Nanobody substitutions against an Amycolatopsis YceI-like protein

A tryptophan sits among the strands that form this binding site, along with small hydrophobic residues and several arginines and acidic side chains. The target is a lipid/polyisoprenoid-binding YceI-like domain-containing protein from Amycolatopsis, and the binder is a 126-residue nanobody. All structures and outcomes here are computed, and none has been checked by experiment.

Target sequence: MPDTAVLPVTRYTLRRDRCVIEVSRRLPLFRARLTATGGHWTPGSALTVVLDPGSLRTPIPFLAKAFHGEELTFTAAEVAEDPFVVDGGVAGRAVRLRGDVRHRDACGVVVWAAGYVLPARRKPARARGLVRLLARRRLRVEIAIEFVR

Starting nanobody: EVQLVESGGGVVQPGGSLRLSCAASGFTIRNYGMHWVRQAPGKGPEWVSSIYGRGGRTLYADSVKGRFTISRDNSKNTLYLQMNSLRPEDTALYYCARTWYRGLSSPPYLSEIDYSSQGTLVTVSS

Structure prediction before any mutation:
Amino acid sequence: MPDTAVLPVTRYTLRRDRCVIEVSRRLPLFRARLTATGGHWTPGSALTVVLDPGSLRTPIPFLAKAFHGEELTFTAAEVAEDPFVVDGGVAGRAVRLRGDVRHRDACGVVVWAAGYVLPARRKPARARGLVRLLARRRLRVEIAIEFVR
Amino acid sequence: EVQLVESGGGVVQPGGSLRLSCAASGFTIRNYGMHWVRQAPGKGPEWVSSIYGRGGRTLYADSVKGRFTISRDNSKNTLYLQMNSLRPEDTALYYCARTWYRGLSSPPYLSEIDYSSQGTLVTVSS
């Protein structure tokens, strides 16, 4: 049997200038982009991404002002490189993504994944208007993130 | 090393056609979002078109829809832009570009481009 105890654990750090997260829905029509302040990923173990609410960009002119102030942390356990499958959560909502990992070089990987943020099970106490409406709807998510070690 | 080398520019009359090519080396274009960007004299860069993903999904700026067609030949690692019904306002330096990721369902921000070609001049005039 191979001895797995001798191999070092590879820990990747999210590269802040290489993070694109897009959330969308066709009905009601909605599209927004945001990025992260940081994150970590140890393949086969945990993935953590700290979302930057100040980075939100959307064609809906007042939505960014209506949703701000609180950092949101996405977490998922046991996220492997192959297959790249995420079953995690953020702000009480389950997130399910599938994608792939491409090694850029010895130090870096680029992750692409797509999937959904599932509806919130409980109505959000602080959400109003469009944000409250979208909390009850499944949202499409696409991500592209470079991680480096 | 990553290189993008474009060709196919020139002078053409209004209503004419040109086909731009962009040969890529140092990477496989199928793995990245690939784009055409143009810069008219005295103006800032303007996104024109994108092709991305395994299936080759395409996006176009409103100003070129129906007249321009982006395509790629993965076996030749080459990106193309077929430009038809050219107008004087299409006069610009055209360059191809790559985003650092495979692409999303919307146009890239210019800050997401990590490599671009030097550009080929297209002049549409009588």
């Amino acid at each position: 049997m191979p001895d797995t105890a001798v191999l070092p654990v590879t820990r990747y750090t999210l590269r802040r200038d290489r993070c694109v997260i897009e959330v969308s829905r066709r009905l009601p029509l909605f599209r927004a982009r945001l990025t992260a302040t940081g994150g970590h990923w140890t393949p086969g173990s945990a993935l953590t991404v700290v979302l930057d609410p100040g980075s939100l960009r959307t064609p809906i002119p007042f939505l960014a002002k209506a949703f701000h102030g609180e950092e949101l942390t996405f977490t998922a356990a046991e996220v492997a490189e192959d297959p790249f499958v995420v079953d995690g959560g953020v702000a009480g909502r389950a997130v399910r993504l599938r994608g792939d990992v491409r090694h850029r070089d010895a130090c870096g990987v680029v992750v692409w994944a797509a999937g959904y943020v599932l509806p919130a099970r409980r109505k959000p106490a602080r959400a109003r208007g469009l944000v409250r409406l979208l909390a009850r709807r499944r949202l499409r998510v696409e991500i592209a993130i470079e991680f480096v070690r | 090393e990553v290189q993008l080398v474009e060709s196919g520019g020139g002078v053409v009359q209004p209503g004419g056609s040109l086909r731009l090519s962009c040969a890529a080396s140092g990477f496989t274009i199928r793995n990245y979002g690939m784009h055409w960007v143009r810069q008219a004299p005295g103006k800032g860069p303007e996104w024109v078109s994108s092709i991305y993903g395994r299936g080759g999904r395409t996006l176009y700026a409103d100003s070129v829809k129906g007249r321009f067609t982006i395509s790629r030949d993965n076996s030749k690692n080459t990106l193309y832009l077929q430009m038809n019904s050219l107008r004087p306002e299409d006069t610009a330096l055209y360059y191809c570009a790559r985003t650092w990721y495979r692409g999303l369902s919307s146009p890239p921000y210019l800050s997401e481009i990590d490599y671009s070609s030097q550009g080929t001049l297209v002049t549409v005039s009588s």

Numbering runs sequentially along each chain and follows no antibody scheme. Most starting contacts come from the binder's long CDR3 loop, between Trp100 and Glu112. Every substitution is made in the binder, on the best design so far.

W100M replaces the binder's Trp100, which rests against target Arg18, Cys19, Val110, Ala144 and Ile145 and makes a backbone hydrogen bond to target Arg102. The variant is predicted to bind the target far worse. It has no reliable modelled pose, so its contacts are unknown, but methionine may be too narrow to cover the same surface.

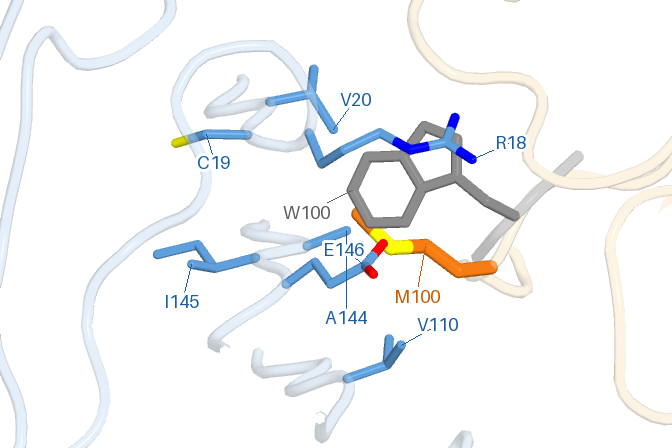
W100M is shown with the old side chain in gray, the new one in orange and target residues in blue, including Arg18, Val110 and Ala144. The close-ups each come from a single predicted structure, whose polar contacts are dashed; the discussion ignores those that don't recur across predictions.

W100E puts a carboxylate in place of the same tryptophan, beside target Arg18. Carrying W100E, the nanobody is expected to be a much weaker binder than the starting design. No dependable pose emerges. Despite the nearby arginine, a charge probably suits this largely nonpolar patch poorly, and the broad ring is again missing.

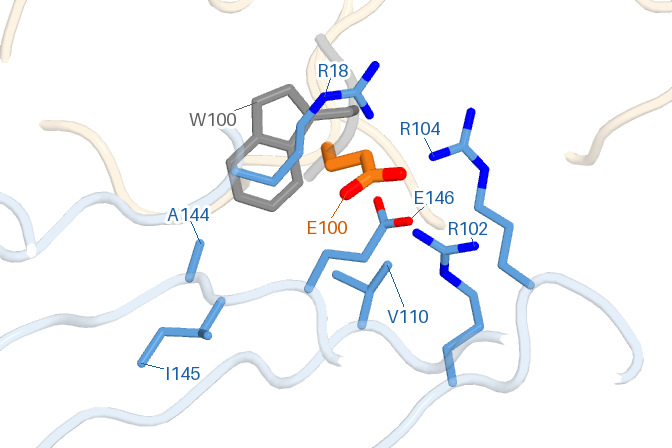
W100E is laid onto the earlier design's pose, near target Arg18, Arg102, Arg104 and Val110.

L104M exchanges the binder's Leu104, which touches target Val20 and Glu142, for an unbranched hydrophobic residue. Predicted affinity goes up, and the substitution is carried forward. Met104 touches the same two residues, while binder Tyr101 gains contact with target Val20. The more flexible side chain may let the loop settle closer.

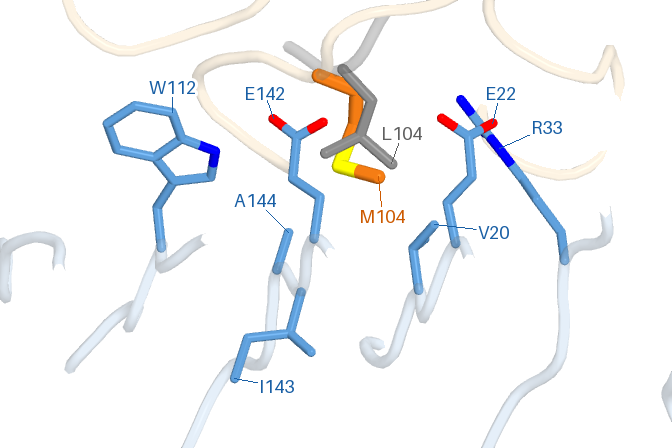
L104M is shown with target Val20, Glu22 and Glu142.

G103E adds a side chain at binder Gly103, whose backbone hydrogen-bonds to target Trp112. The variant is predicted to bind better and becomes the best design so far. Glu103 lies against Trp112 in place of that bond, suggesting that its methylene groups supply useful packing. Binder Arg102 also comes close to the like charge of target Arg102.

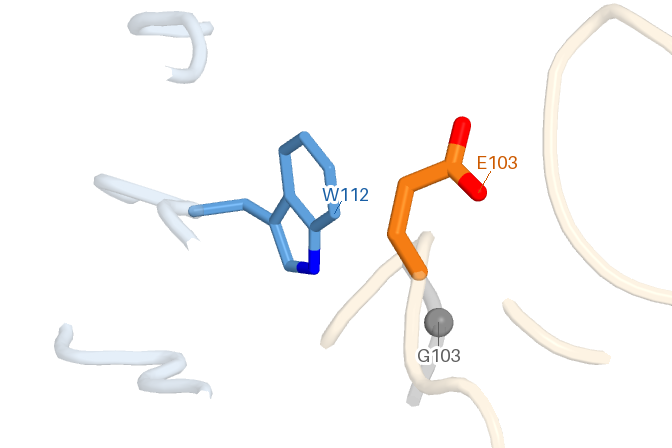
G103E is shown beside target Trp112.

D114F replaces binder Asp114, which in the current model forms a salt bridge with target Arg18. With D114F, the nanobody is expected to bind far more weakly than the best design so far. It cannot be placed on the target with confidence. The charge pair, which phenylalanine cannot make, may help anchor the base of CDR3.

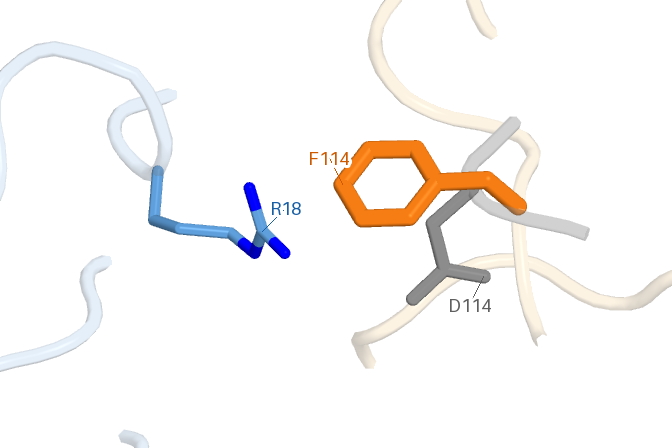
D114F is shown beside target Arg18.

W100I puts a branched aliphatic residue at binder Trp100, which now contacts target Arg18, Cys19, Val20, Ala144, Ile145 and Glu146. Predicted affinity drops sharply, and the pose is uncertain. Together with the methionine and glutamate results, this suggests that hydrophobicity alone is insufficient and that the patch needs the large, flat indole.

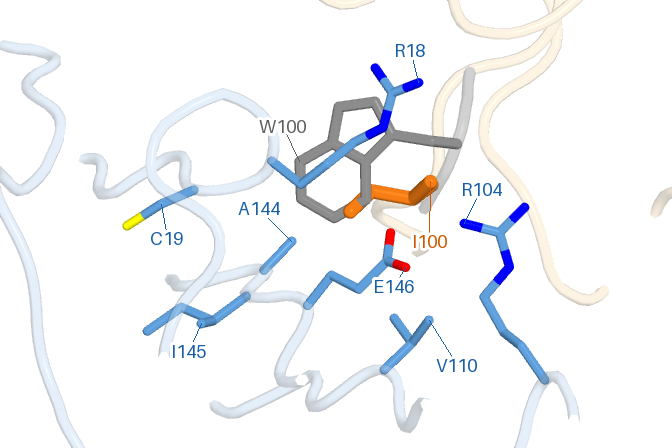
W100I is shown among target Arg18, Cys19, Val110, Ala144 and Ile145.

N31W enlarges binder Asn31, a CDR1 residue that touches target Arg102 and makes a backbone hydrogen bond to it. The variant is predicted to bind about equally and is not kept. Trp31 lies against the arginine without the hydrogen bond, and the two chains' Arg102 residues are no longer close. These small gains and losses may cancel.

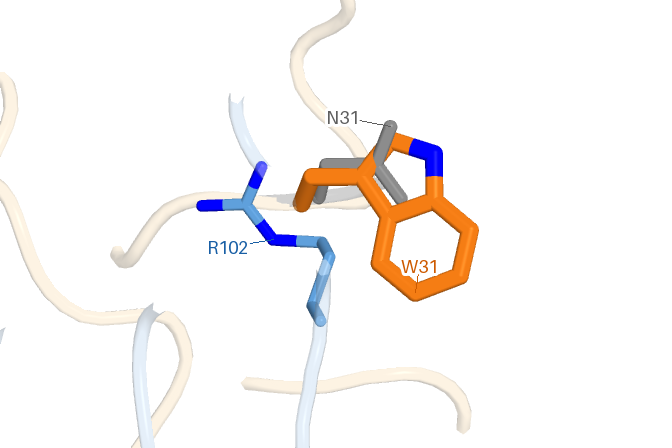
N31W is shown beside target Arg102.

Y32L removes the ring of binder Tyr32, which only grazes target Arg102 and Arg104. Carrying Y32L, the nanobody is expected to bind no differently from the best design so far, and tyrosine stays. Leu32 makes no lasting target contact, so there was probably little to lose here.

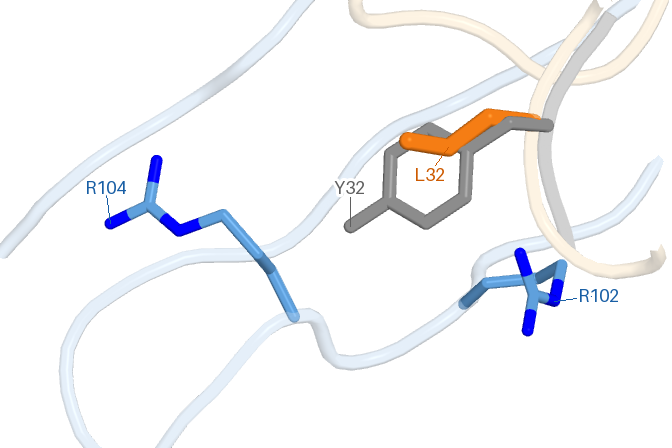
Y32L is shown with target Arg102 and Arg104.

S106F replaces binder Ser106, which hydrogen-bonds to target Glu22 and Arg33. Predicted affinity stays about the same, and serine is retained. Phe106 rests on target Glu22, Ser24 and Arg31, and this packing plausibly makes up for the lost hydrogen bonds.

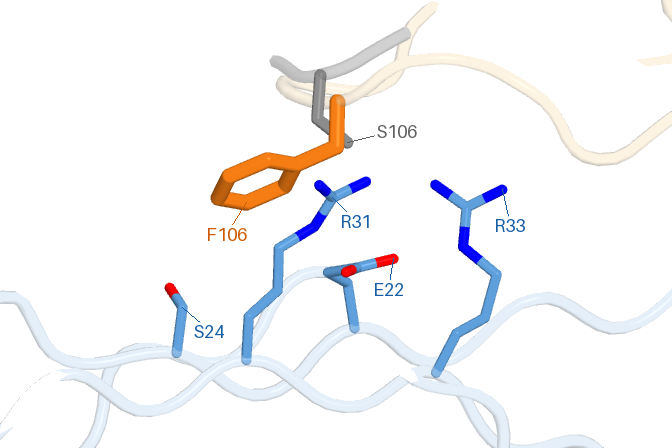
S106F is shown with target Glu22, Ser24, Arg31 and Arg33.

N31D places a negative charge where binder Asn31 meets target Arg102. The variant is modelled to bind about as well and is set aside. Asp31 keeps the backbone hydrogen bond but forms no salt bridge, and binder Glu103 comes near the like charge of target Asp100. The added charge appears to find no useful partner.

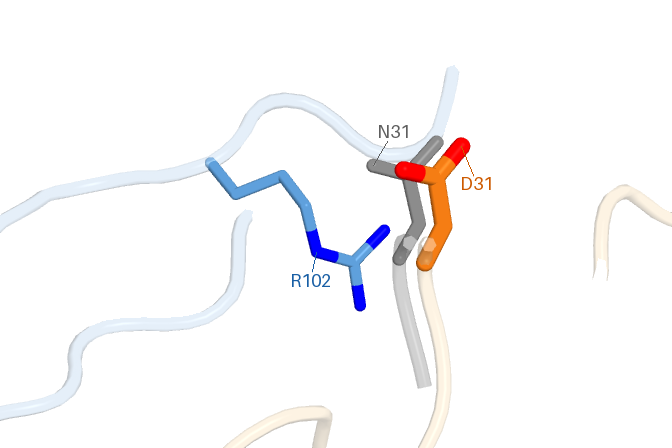
N31D is shown next to target Arg102.

Y101L shortens binder Tyr101, which covers target Val20 and Ala144. Carrying Y101L, the nanobody is expected to be a far weaker binder than the best design so far. Leu101 reaches only Val20. The binder also loses the backbone bond from Asn31 to target Arg102, the contact of Trp100 with target Ile145, and the salt bridge from Asp114 to target Arg18. The ring may therefore help seat much of the interface.

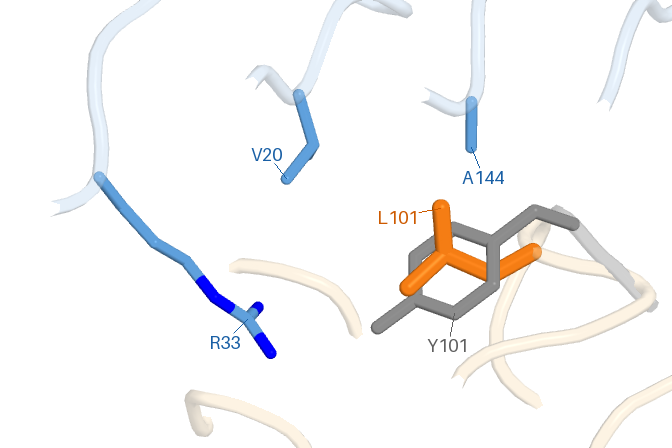
Y101L is shown with target Val20, Arg33 and Ala144.

M104K introduces a positive charge at binder Met104, which now lies against target Glu22 and Glu142. Predicted affinity falls steeply. Lys104 forms a salt bridge with Glu22 but also sits near target Arg33. Binder Tyr101 loses contact with target Val20, and binder Ser105 and Ser106 lose hydrogen bonds to target Arg140 and Arg33, respectively. Repulsion and disturbance of the loop probably outweigh the new charge pair.

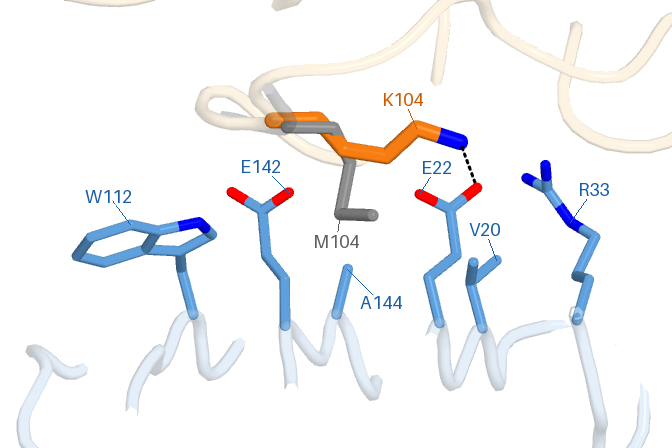
M104K is shown among target Val20, Glu22, Arg33 and Glu142.

M104L returns binder Met104, with its contacts to target Glu22 and Glu142, to the original leucine. The variant is predicted to bind about equally, so methionine stays. Leu104 touches target Val20 and Glu142 again. The contacts do not explain why methionine's earlier advantage disappears, though the neighboring binder residue is now Glu103.

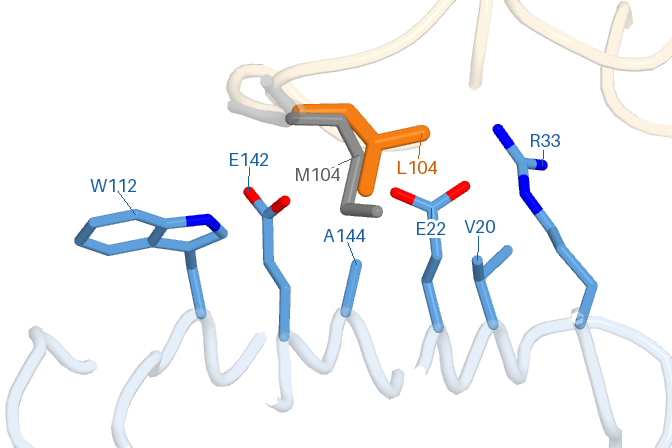
M104L is shown with target Val20, Glu22 and Glu142.

R102F replaces binder Arg102, which forms a salt bridge with target Asp100 and lies near the positive charge of target Arg102. Carrying R102F, the nanobody is expected to be a stronger binder, and it becomes the best design so far. Phe102 nestles against target Asp100, Arg102, Val110, Val111 and Trp112. Binder Asn31 shifts its backbone hydrogen bond from target Arg102 to Arg104, which binder Tyr32 now also rests against. Broader packing and relief of repulsion probably more than repay the lost salt bridge.

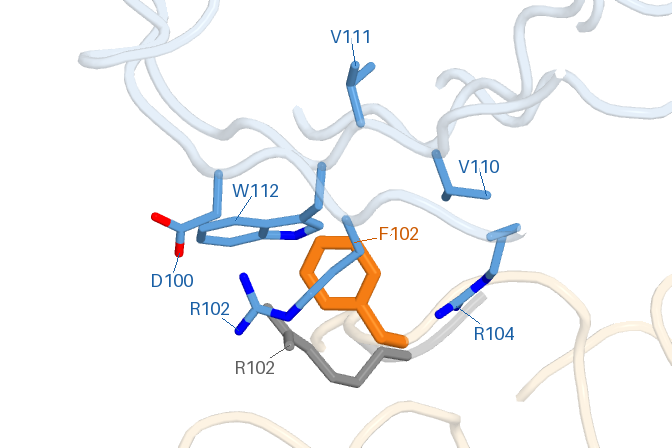
R102F is shown among target Asp100, Arg102, Val110, Val111 and Trp112.

Y109R changes binder Tyr109, which leans on target Arg33 and Arg57. Predicted affinity is essentially unchanged, and tyrosine is retained. Arg109 still touches Arg33 despite their like charges, but loses Arg57. The position may contribute little, or solvent may screen the repulsion.

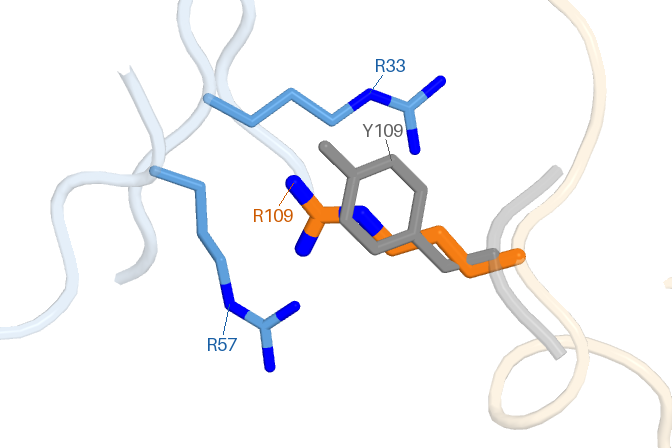
Y109R is shown with target Arg33 and Arg57.

E103M swaps binder Glu103, which lies on target Trp112, for an uncharged residue of similar length. The variant is predicted to bind about equally and is not carried forward. Met103 keeps that contact, while binder Arg54 comes against the like-charged target Arg102. Packing on the tryptophan seems to matter more here than charge does.

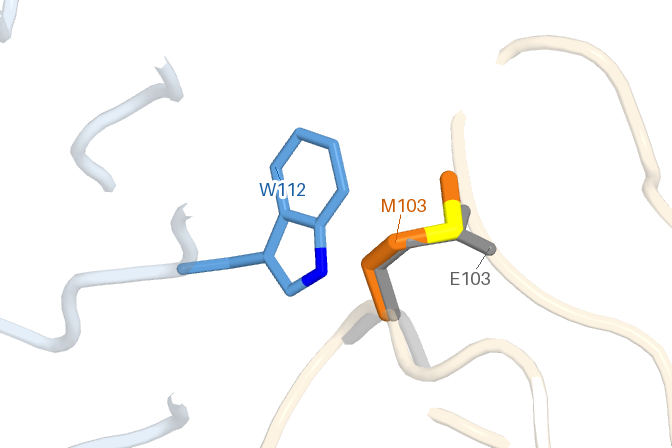
E103M is shown beside target Trp112.

Y101F removes the hydroxyl from binder Tyr101, whose side chain contacts target Val20 and Ala144. With Y101F, the nanobody is expected to bind no differently from the best design so far, and tyrosine stays. Phe101 preserves both contacts, and binder Arg54 again meets target Arg102. Set beside the leucine result, this suggests that the ring is important and the hydroxyl dispensable.

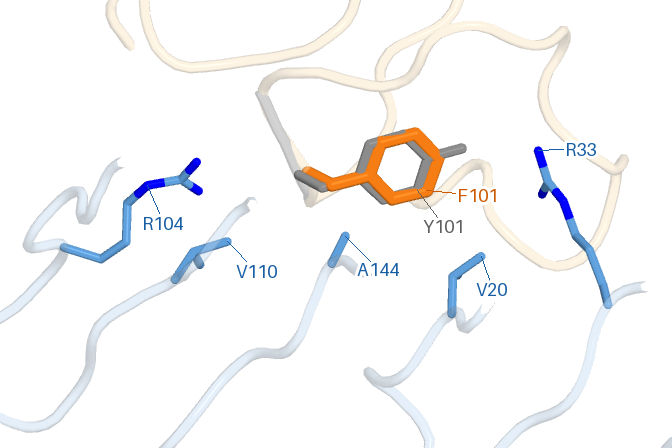
Y101F is shown with target Val20, Val110 and Ala144.

The best design overall carries L104M, G103E and R102F. It is predicted to bind far better than the starting nanobody, and its interface is modelled with confidence.

Final nanobody: EVQLVESGGGVVQPGGSLRLSCAASGFTIRNYGMHWVRQAPGKGPEWVSSIYGRGGRTLYADSVKGRFTISRDNSKNTLYLQMNSLRPEDTALYYCARTWYFEMSSPPYLSEIDYSSQGTLVTVSS

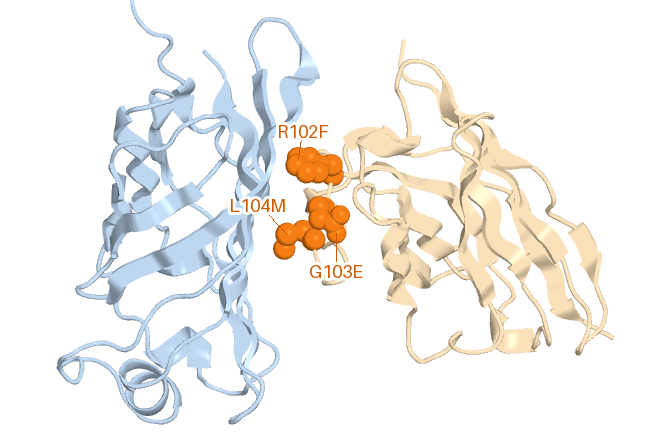
The final complex is shown with the target in pale blue, the binder in pale orange and the side chains that differ from the start as orange spheres.

The predictions favor a binder with three consecutive aromatic residues on the target's strands. These are tryptophan at 100, spanning the patch around target Cys19 and Ile145, tyrosine or phenylalanine at 101 over target Val20 and Ala144, and phenylalanine at 102 against target Val110 through Trp112. Binder position 103 does better with a side chain that reaches target Trp112, either glutamate or methionine, than with glycine. Position 104 suits methionine or, at least beside Glu103, leucine. Binder Asp114 is worth keeping, although its salt bridge to target Arg18 does not appear in every model.

Binder positions 31, 32, 106 and 109 tolerate the substitutions tried without predicted gain. The predictions disfavor smaller residues at 100, loss of the ring at 101, phenylalanine at 114, and lysine at 104, where the target's glutamates have an arginine close by.